# Reading a Lysine-Ringed Aromatic Patch on Sm D2

A phenylalanine exposed on a strand, with lysines close by, gives this site its character: a greasy ring in positively charged surroundings. The target is the yeast-family protein Sm D2, a core component of the spliceosome's small nuclear ribonucleoproteins. The binder is an antibody Fv, with heavy chain HC and light chain LC, each numbered sequentially from its first residue. Structures and binding outcomes alike are computed, not measured, and any of them may be mistaken.

Target sequence: MDAPDYEFSQGPLRLLATAVQQDKKVLVSLRNTHKLVASVKAFDKHCNMVLENVKEFWYDGEDGNKALRERYTAKMFLRGDSVVLVLHHE

Starting binder: VH: EVHLVESGGGLVQPGRSLRLSCAASGFTFDDSNMHWVRQAPGKGLEWVSDISIGSLYTGYADSVKGRFTVSRDNAKNSLYLQMNSLRGEDTAIYYCAKSPEIKRGYFDSGLDVWGQGTTVTVSS VL: DIQMTQSPILLSASVGDRVTITCRASQSVDDDVNWYQQRTNGSPRLLIYAASNLQSGVPSRFSGSGSGTDFTLTINSLQPDDEADYYCQQTEDYSVWTFGAGTRLEIK

Co-folded model of the target and the binder:
Amino acid sequence: MDAPDYEFSQGPLRLLATAVQQDKKVLVSLRNTHKLVASVKAFDKHCNMVLENVKEFWYDGEDGNKALRERYTAKMFLRGDSVVLVLHHE
Amino acid sequence: EVHLVESGGGLVQPGRSLRLSCAASGFTFDDSNMHWVRQAPGKGLEWVSDISIGSLYTGYADSVKGRFTVSRDNAKNSLYLQMNSLRGEDTAIYYCAKSPEIKRGYFDSGLDVWGQGTTVTVSS
Amino acid sequence: DIQMTQSPILLSASVGDRVTITCRASQSVDDDVNWYQQRTNGSPRLLIYAASNLQSGVPSRFSGSGSGTDFTLTINSLQPDDEADYYCQQTEDYSVWTFGAGTRLEIK
Repeated sequence: MDAPDYEFSQGPLRLLATAVQQDKKVLVSLRNTHKLVASVKAFDKHCNMVLENVKEFWYDGEDGNKALRERYTAKMFLRGDSVVLVLHHE
Repeated sequence: EVHLVESGGGLVQPGRSLRLSCAASGFTFDDSNMHWVRQAPGKGLEWVSDISIGSLYTGYADSVKGRFTVSRDNAKNSLYLQMNSLRGEDTAIYYCAKSPEIKRGYFDSGLDVWGQGTTVTVSS
Repeated sequence: DIQMTQSPILLSASVGDRVTITCRASQSVDDDVNWYQQRTNGSPRLLIYAASNLQSGVPSRFSGSGSGTDFTLTINSLQPDDEADYYCQQTEDYSVWTFGAGTRLEIK
């Protein structure tokens, strides 16, 4: 199934289309409070995404003693319903 | 040529376990979400389980939750289904199926390639 | 879970006929409906995705329509090889995909 040539004029779909076209990384805030910095390979109308070179960040631990944790994933499918916010990242 | 080939089916007694395998070839396995779908004799299709690219998401039908575990090994181009505590109602042909390879850009869904299935019979 | 109700359960028709199979979702699924064909002793084959898009390699006599809760699969100019079971499937709820119970199409 070839990708259709969609014109996206608003919202996160425009941001995702731009990120794919311009090969820009995105910052994604997740409902579980984790953050992702990644390249967007693909997306659909529900903001489901295939991300590449994913750096995941979160804080782990109790108040006052939280440590920043990181995880790398080469490729992942991310469901749009997990997403709170998407921004271009530099 | 794209192929999905299931194996590991057989006749087992209730309460026992089986592990199904699906060998994939002819496409980039890492770029597809993978699924298990079953069909009881004379019945329709029932979605059983899926696993996403990167394995972040796994899903299960209520009828198999807690008993079945899906996994994938991208280095071996293989999808697995561990089936524990098997019951008579698990008797079916089990199909491996894939989403289309997700290429750069915009994508849609569907199960575009299916294997030939492997038969699991759970009987005393 | 989203229920998919297919009708009719059994359909009998002649070569050359135009036939319609319907599928109703228990809640809106937008256009996230796929249709599959399964011939006797065969594996399922994707016909239509996203309600109305024809899968590559599928004859143009197959078409799909609908959105929201009501969906149809239409076969124009029925051929002998179209004798099969047909299933709709919703993919709106990525946590639980569901199929309709199926429609058997018999050729007279």

The central ring is target Phe77. Around it lie target Phe43, Val50 and Met76, the bases Lys41, Lys45, Lys75 and Arg79, and the acids Asp23, Asp44 and Asp81. In the starting model, HC Phe107 and HC Tyr106 (CDR-H3) cover Phe43, HC Arg104 pairs with Asp23, and LC Asp31 and LC Asp32 (CDR-L1) pair with Lys45. Each variant below is compared with the current lead, which at first is this starting design.

## HC Leu56→Val + HC Tyr106→Met + HC Phe107→Ile

The predicted binding call for HC Leu56→Val + HC Tyr106→Met + HC Phe107→Ile against the target is no change, so the starting design stays the lead. In CDR-H2, Leu56 only grazes Met76, Phe77 and Leu78, and Val56 settles on Met76. In CDR-H3, Met106 still covers Phe8, Phe43 and Asp44 but drops Tyr106's bond to the Lys45 backbone. Ile107 keeps Phe107's packing and its backbone pairing with Phe43. One hydrophobic side chain replacing another probably explains why so little changes.

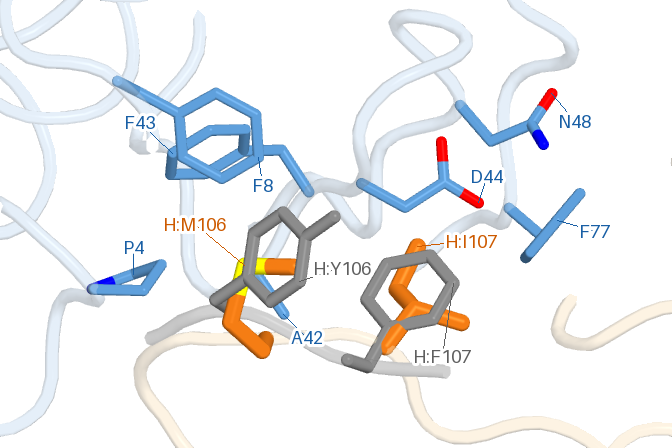
HC Phe107→Ile and HC Tyr106→Met, with the old side chains gray, the new ones orange and target residues, including Phe43, Asp44 and Phe77, blue. These views use one predicted model apiece and draw its polar contacts as dashes; the discussion ignores those that don't recur across predictions.

## HC Ser52→Val + HC Leu56→Asp + HC Lys103→Gly

The effect of HC Ser52→Val + HC Leu56→Asp + HC Lys103→Gly on binding, judged against the current lead, is predicted to be a large improvement, and all three swaps carry forward. Val52 (CDR-H2) packs on Phe77 as Ser52 does. Asp56 packs on Met76 and its side chain hydrogen-bonds to the Phe77 backbone, which Leu56 cannot do. Gly103 (CDR-H3) stays at the margin near Lys41 and Ala42, as Lys103 does. Elsewhere, LC Asp30 gains a salt bridge with Lys45, while HC Tyr57 loses contacts with Phe77 and Leu78. The new polar contact and the lost positive charge may both help beside so many lysines, but the swaps are not separated.

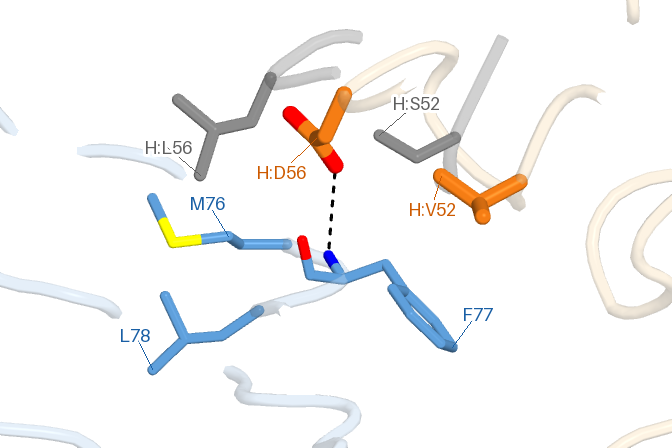
HC Leu56→Asp and HC Ser52→Val beside target Met76, Phe77 and Leu78.

## HC Asp56→Pro + HC Tyr106→Phe + LC Ser95→Glu

Of the two, the current lead and the HC Asp56→Pro + HC Tyr106→Phe + LC Ser95→Glu variant, the better predicted binder is the current lead, which stays. Pro56 has no steady target contact, so Asp56's bond to the Phe77 backbone is gone. Phe106 leaves the Phe43 region for Val50 and Phe77 as the whole pose shifts. In CDR-L3, Ser95's hydrogen bond to Arg79 becomes a salt bridge from Glu95, a sensible charge match that does not rescue the variant. The lost polar contact at 56 may contribute, though the shift blurs any single cause.

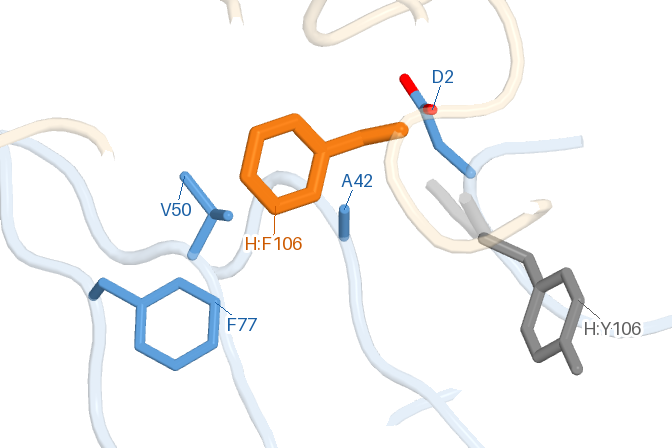
HC Tyr106→Phe, with the old binder laid onto the new pose, near target Asp2, Ala42, Val50 and Phe77.

## HC Asn33→Trp + HC Gly103→Glu

With HC Asn33→Trp + HC Gly103→Glu, the binder is expected to bind much less tightly, and the lead is unchanged. Asn33 (CDR-H1) only brushes Phe77, whereas Trp33 packs on it firmly. Glu103 stays as peripheral to Lys41 and Ala42 as Gly103, forming no salt bridge. Meanwhile HC Asp56 loses its bond to the Phe77 backbone, and LC Tyr94 loses contacts with Arg79 and Asp81. Trp33's bulk may disturb its neighbors, but the contacts do not fully explain so large a drop.

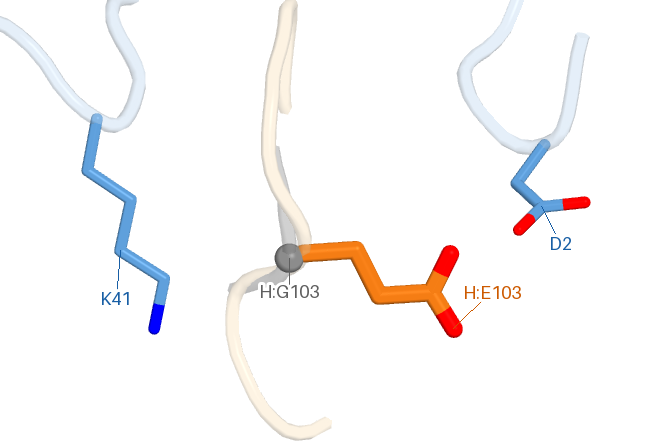
HC Gly103→Glu beside target Asp2 and Lys41.

## HC Asp56→Asn + HC Gly105→Glu + LC Tyr49→Trp

For the HC Asp56→Asn + HC Gly105→Glu + LC Tyr49→Trp variant, the interface with the target is predicted to bind far worse, so the lead stands. Asn56 keeps Asp56's contacts with Met76 and the Phe77 backbone. Framework residue 49 has no steady target contact as Tyr or Trp. The visible damage is in CDR-H3: Gly105 pairs backbone to backbone with Lys41 and Phe43, and Glu105 loses both pairings. A side chain where glycine had none may crowd this spot, despite the favorable charge near Lys41.

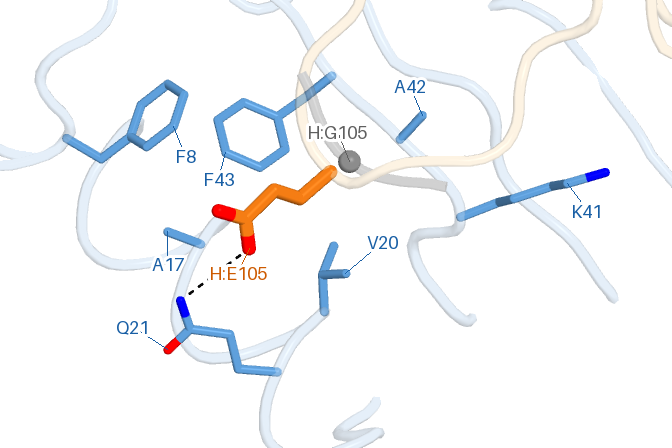
HC Gly105→Glu near target Val20, Lys41, Ala42 and Phe43.

## HC Arg104→Trp + HC Tyr106→Trp + LC Asp32→Trp

The predicted binding call for HC Arg104→Trp + HC Tyr106→Trp + LC Asp32→Trp against the target is a loss, and nothing carries forward. Arg104 packs on Val20, bonds to its backbone and pairs with Asp23; Trp104 packs on Lys41 instead. Trp106 keeps most of Tyr106's packing, including Phe8 and Phe43. LC Trp32 packs on Lys45 and His46 but gives up Asp32's salt bridge with Lys45. Losing the positive partner for Asp23 is a likely contributor.

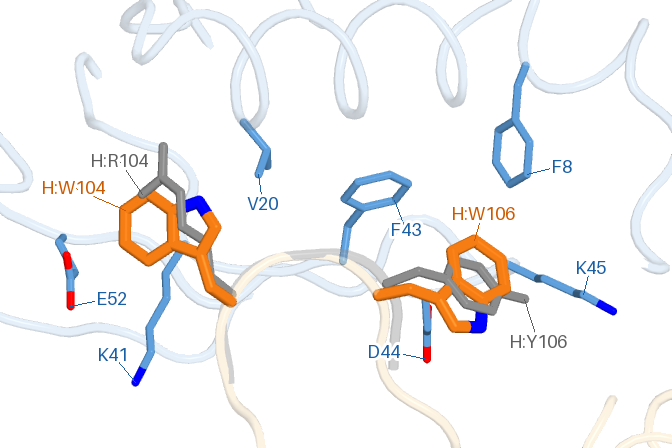
HC Tyr106→Trp and HC Arg104→Trp near target Phe8, Val20, Lys41, Phe43 and Lys45.

## HC Asn33→Phe + HC Val52→Asp + LC Ser95→Gln

The effect of HC Asn33→Phe + HC Val52→Asp + LC Ser95→Gln on binding, judged against the current lead, is predicted to be a reduction; the lead remains. Phe33 packs on Phe77, where Asn33 barely reaches. Asp52 still touches Phe77, as Val52 does, but a charged group is probably a poorer match for that ring. LC Gln95 loses Ser95's hydrogen bond to Arg79, and HC Phe107 loses its contacts with Asn48 and Phe77.

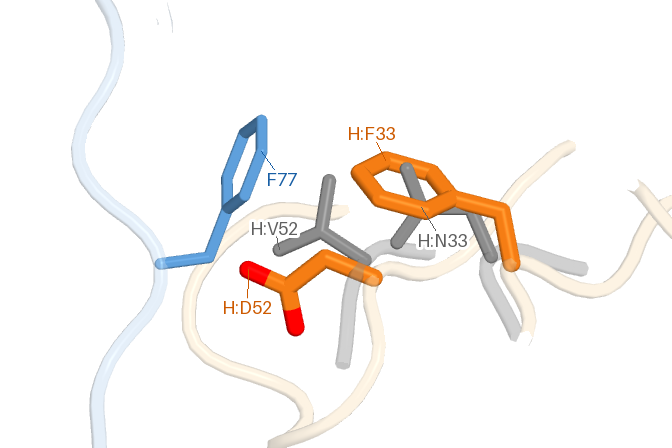
HC Val52→Asp and HC Asn33→Phe beside target Phe77.

## LC Tyr94→Asp + LC Ser95→Arg

Of the two, the current lead and the LC Tyr94→Asp + LC Ser95→Arg variant, the better predicted binder is the variant, and both swaps carry forward. In CDR-L3, Tyr94 packs on His46, Asn48 and Arg79. Asp94 keeps the His46 contact, hydrogen-bonds to Asn48 and forms a salt bridge with Arg79, though it also sits near the like-charged Asp44. Ser95's bond to Arg79 gives way to a salt bridge between Arg95 and Asp81, with Arg79 uncomfortably close. Two new opposite-charge pairs plausibly outweigh the two like-charge approaches.

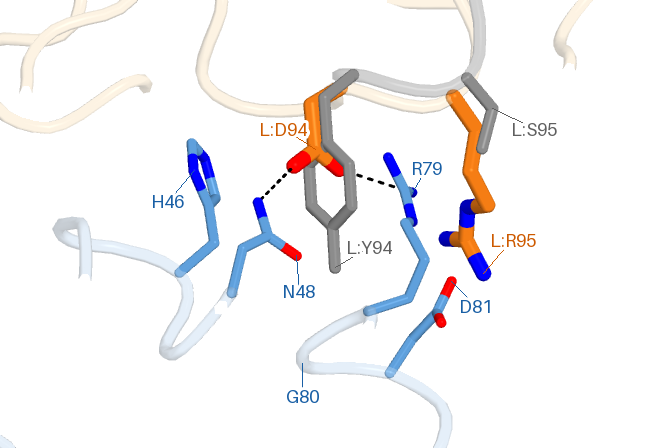
LC Tyr94→Asp and LC Ser95→Arg near target His46, Asn48, Arg79 and Asp81.

## HC Gly103→Ser + HC Tyr106→Leu + LC Asp94→Tyr

With HC Gly103→Ser + HC Tyr106→Leu + LC Asp94→Tyr, the binder is expected to bind less tightly, and the lead is kept. Ser103 is as marginal as Gly103. Leu106 holds Phe43 and Asp44 but loses Tyr106's contacts with Phe8 and Lys45. LC Tyr94 regains its packing on Asn48 and Arg79, at the cost of Asp94's salt bridge with Arg79. The smaller side chain at 106 and the lost charge pair at 94 may both weigh here.

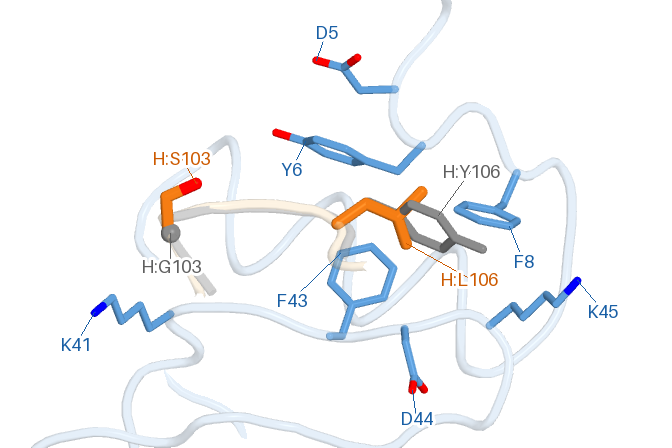
HC Tyr106→Leu and HC Gly103→Ser near target Phe8, Lys41, Phe43, Asp44 and Lys45.

## HC Val52→Pro + LC Asp30→Ala

For the HC Val52→Pro + LC Asp30→Ala variant, the interface with the target is predicted to bind worse, so neither swap is kept. Pro52 packs on Phe77 just as Val52 does. In CDR-L1, Asp30 forms a salt bridge with Lys45, and Ala30 has no steady target contact. That lost charge pair is the clearer suspect, though the two swaps are not tested apart.

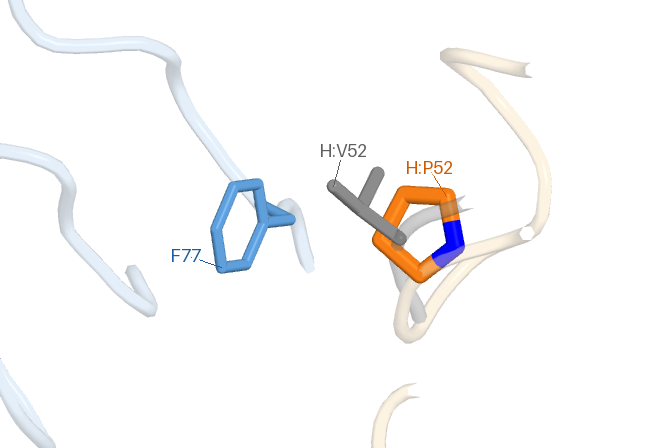
HC Val52→Pro beside target Phe77.

## HC Arg104→Lys + LC Val29→Ile + LC Asp32→Gln

The predicted binding call for HC Arg104→Lys + LC Val29→Ile + LC Asp32→Gln against the target is a gain, and all three swaps join the lead. Lys104 keeps the packing on Val20 and the salt bridge with Asp23, but not Arg104's bond to the Val20 backbone. LC residue 29 has no steady target contact before or after. LC Gln32 only skims Lys45 and His46, losing Asp32's salt bridge with Lys45. On balance contacts are lost, so they do not explain the gain.

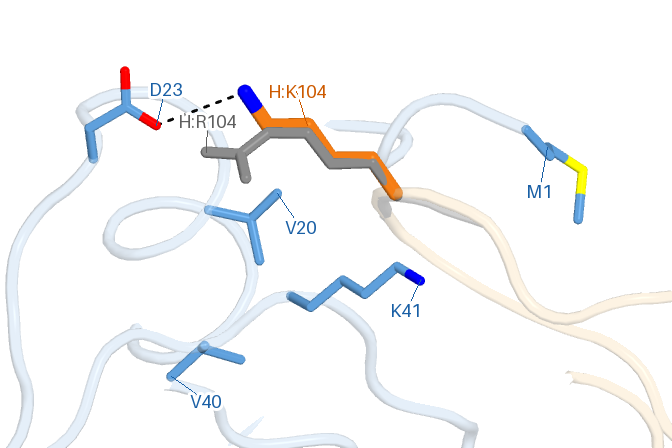
HC Arg104→Lys near target Val20, Asp23 and Lys41.

## LC Asp31→Gln + LC Arg95→His

The effect of LC Asp31→Gln + LC Arg95→His on binding, judged against the current lead, is predicted to be neutral, and the lead stays as it is. Gln31 has no steady target contact, so Asp31's salt bridge with Lys45 disappears. His95 replaces Arg95's salt bridge to Asp81 with hydrogen bonds to Arg79 and Asp81. LC Asp30 still pairs with Lys45, which may be why losing Asp31 costs little.

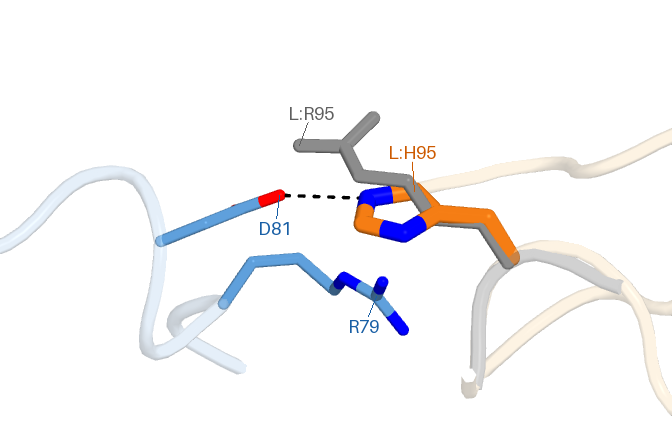
LC Arg95→His beside target Arg79 and Asp81.

## HC Lys104→Ser + HC Tyr106→Phe + LC Asp94→Ile

Of the two, the current lead and the HC Lys104→Ser + HC Tyr106→Phe + LC Asp94→Ile variant, the better predicted binder is, by a wide margin, the current lead. Phe106 keeps Tyr106's packing on Phe8, Phe43, Asp44 and Lys45. Ser104, however, loses Lys104's salt bridge with Asp23, and LC Ile94 packs on His46 and Arg79 without Asp94's polar bonds. LC Arg95 also loses its pairing with Asp81. The loss of several charge pairs at once is the likeliest reason.

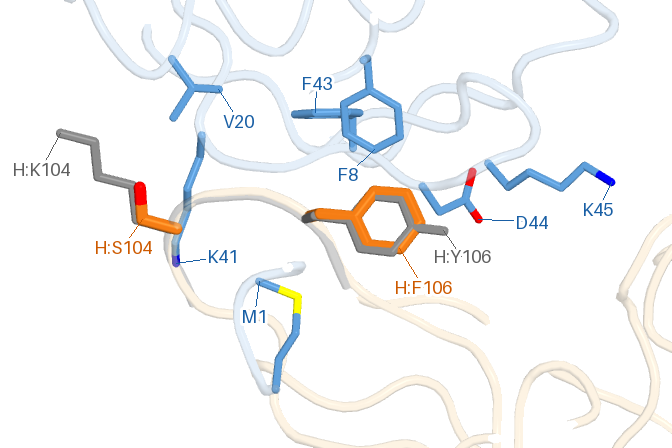
HC Tyr106→Phe and HC Lys104→Ser near target Phe8, Val20, Phe43, Asp44 and Lys45.

## HC Tyr57→Trp + HC Tyr106→Gln + HC Phe107→Glu

With HC Tyr57→Trp + HC Tyr106→Gln + HC Phe107→Glu, the binder is expected to bind much less tightly, and the lead holds. Trp57 (CDR-H2) keeps Tyr57's packing on Arg79 and adds a hydrogen bond to Asp81. Gln106 has no steady target contact. Glu107 touches only Val50, abandoning Phe107's packing on Phe43 and Phe77 and its backbone pairing with Phe43. The pose shifts as well. Replacing two aromatics with polar or charged groups probably strips out the hydrophobic core.

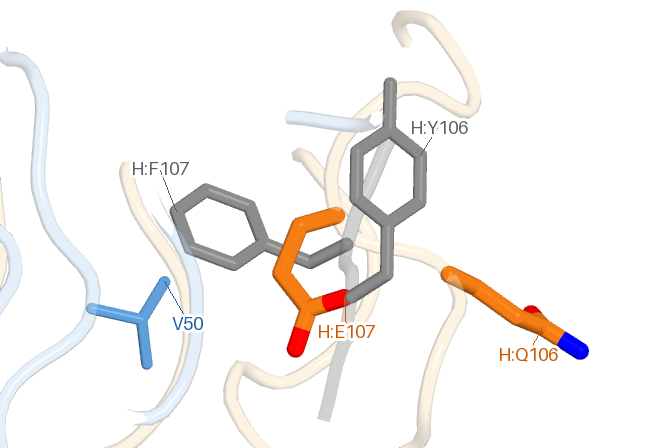
HC Phe107→Glu and HC Tyr106→Gln, with the old binder laid onto the new pose, near target Val50.

## HC Asp56→Tyr + HC Phe107→Tyr

For the HC Asp56→Tyr + HC Phe107→Tyr variant, the interface with the target is predicted to bind far worse, and the lead is unchanged. Tyr56 packs on Met76 but loses Asp56's bond to the Phe77 backbone. Tyr107 keeps the pairing with Phe43 and gains a hydrogen bond to Asp44, yet no longer packs on Phe77. Weaker engagement of Phe77 from both positions is a reasonable, unproven explanation.

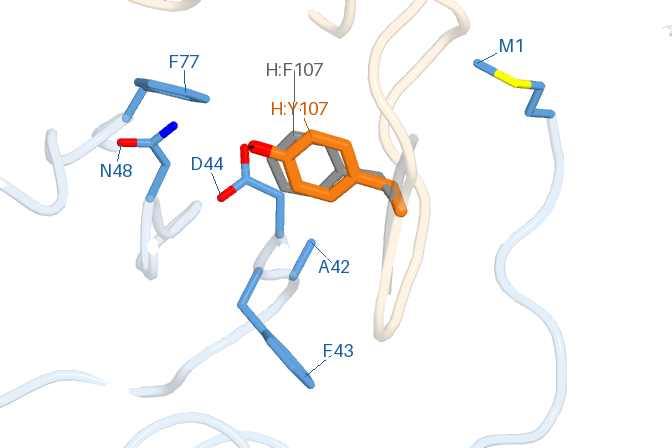
HC Phe107→Tyr near target Ala42, Phe43, Asp44, Asn48 and Phe77.

## The overall best

The best predicted design is the lead set by HC Arg104→Lys + LC Val29→Ile + LC Asp32→Gln. It also carries HC Ser52→Val, HC Leu56→Asp, HC Lys103→Gly, LC Tyr94→Asp and LC Ser95→Arg, and is predicted to bind far better than the starting design.

Final binder: VH: EVHLVESGGGLVQPGRSLRLSCAASGFTFDDSNMHWVRQAPGKGLEWVSDIVIGSDYTGYADSVKGRFTVSRDNAKNSLYLQMNSLRGEDTAIYYCAKSPEIGKGYFDSGLDVWGQGTTVTVSS VL: DIQMTQSPILLSASVGDRVTITCRASQSIDDQVNWYQQRTNGSPRLLIYAASNLQSGVPSRFSGSGSGTDFTLTINSLQPDDEADYYCQQTEDDRVWTFGAGTRLEIK

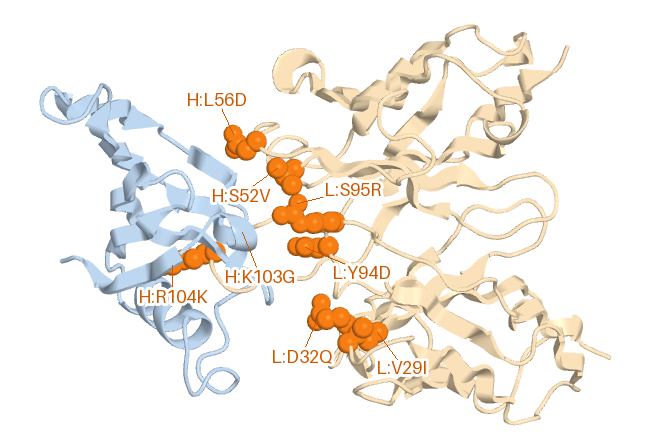
The whole final complex, target pale blue and binder pale orange, with side chains that differ from the start shown as orange spheres.

## What this target wants from a binder

The predictions favor a hydrophobic center with charges matched around it. Because most swaps arrive together, these lessons are leanings, not proofs.

At the center, HC 107 suits Phe, which covers Phe43 and Phe77. Ile appears in a neutral variant, while Glu and Tyr appear in much weaker ones. HC 106 favors a broad side chain over Phe8 and Phe43: Tyr is the safe choice, and Gln loses all contact. HC 105 is best left as Gly, whose backbone pairs with Lys41 and Phe43.

In CDR-H2, Val at HC 52 suits Phe77; Asp and Pro there appear only in weaker variants. Asp at HC 56 reaches the Phe77 backbone. Asn keeps that contact, but its only test includes the costly company of Glu105. Larger aromatics at HC 33 touch Phe77 more, yet neither variant carrying one is favored.

At the rim, HC 104 wants a positive charge for Asp23, and either Arg or Lys supplies it. LC 30 favors Asp for Lys45, while the acids at LC 31 and LC 32 look more dispensable. LC 94 favors Asp for Arg79, and LC 95 accepts Arg or His near Asp81.

What to avoid is acid in the hydrophobic center, side chains at HC 105, and loss of the charge partners for Asp23 and Arg79. More contact alone is not a reliable guide: some variants gain packing and are still predicted to bind worse.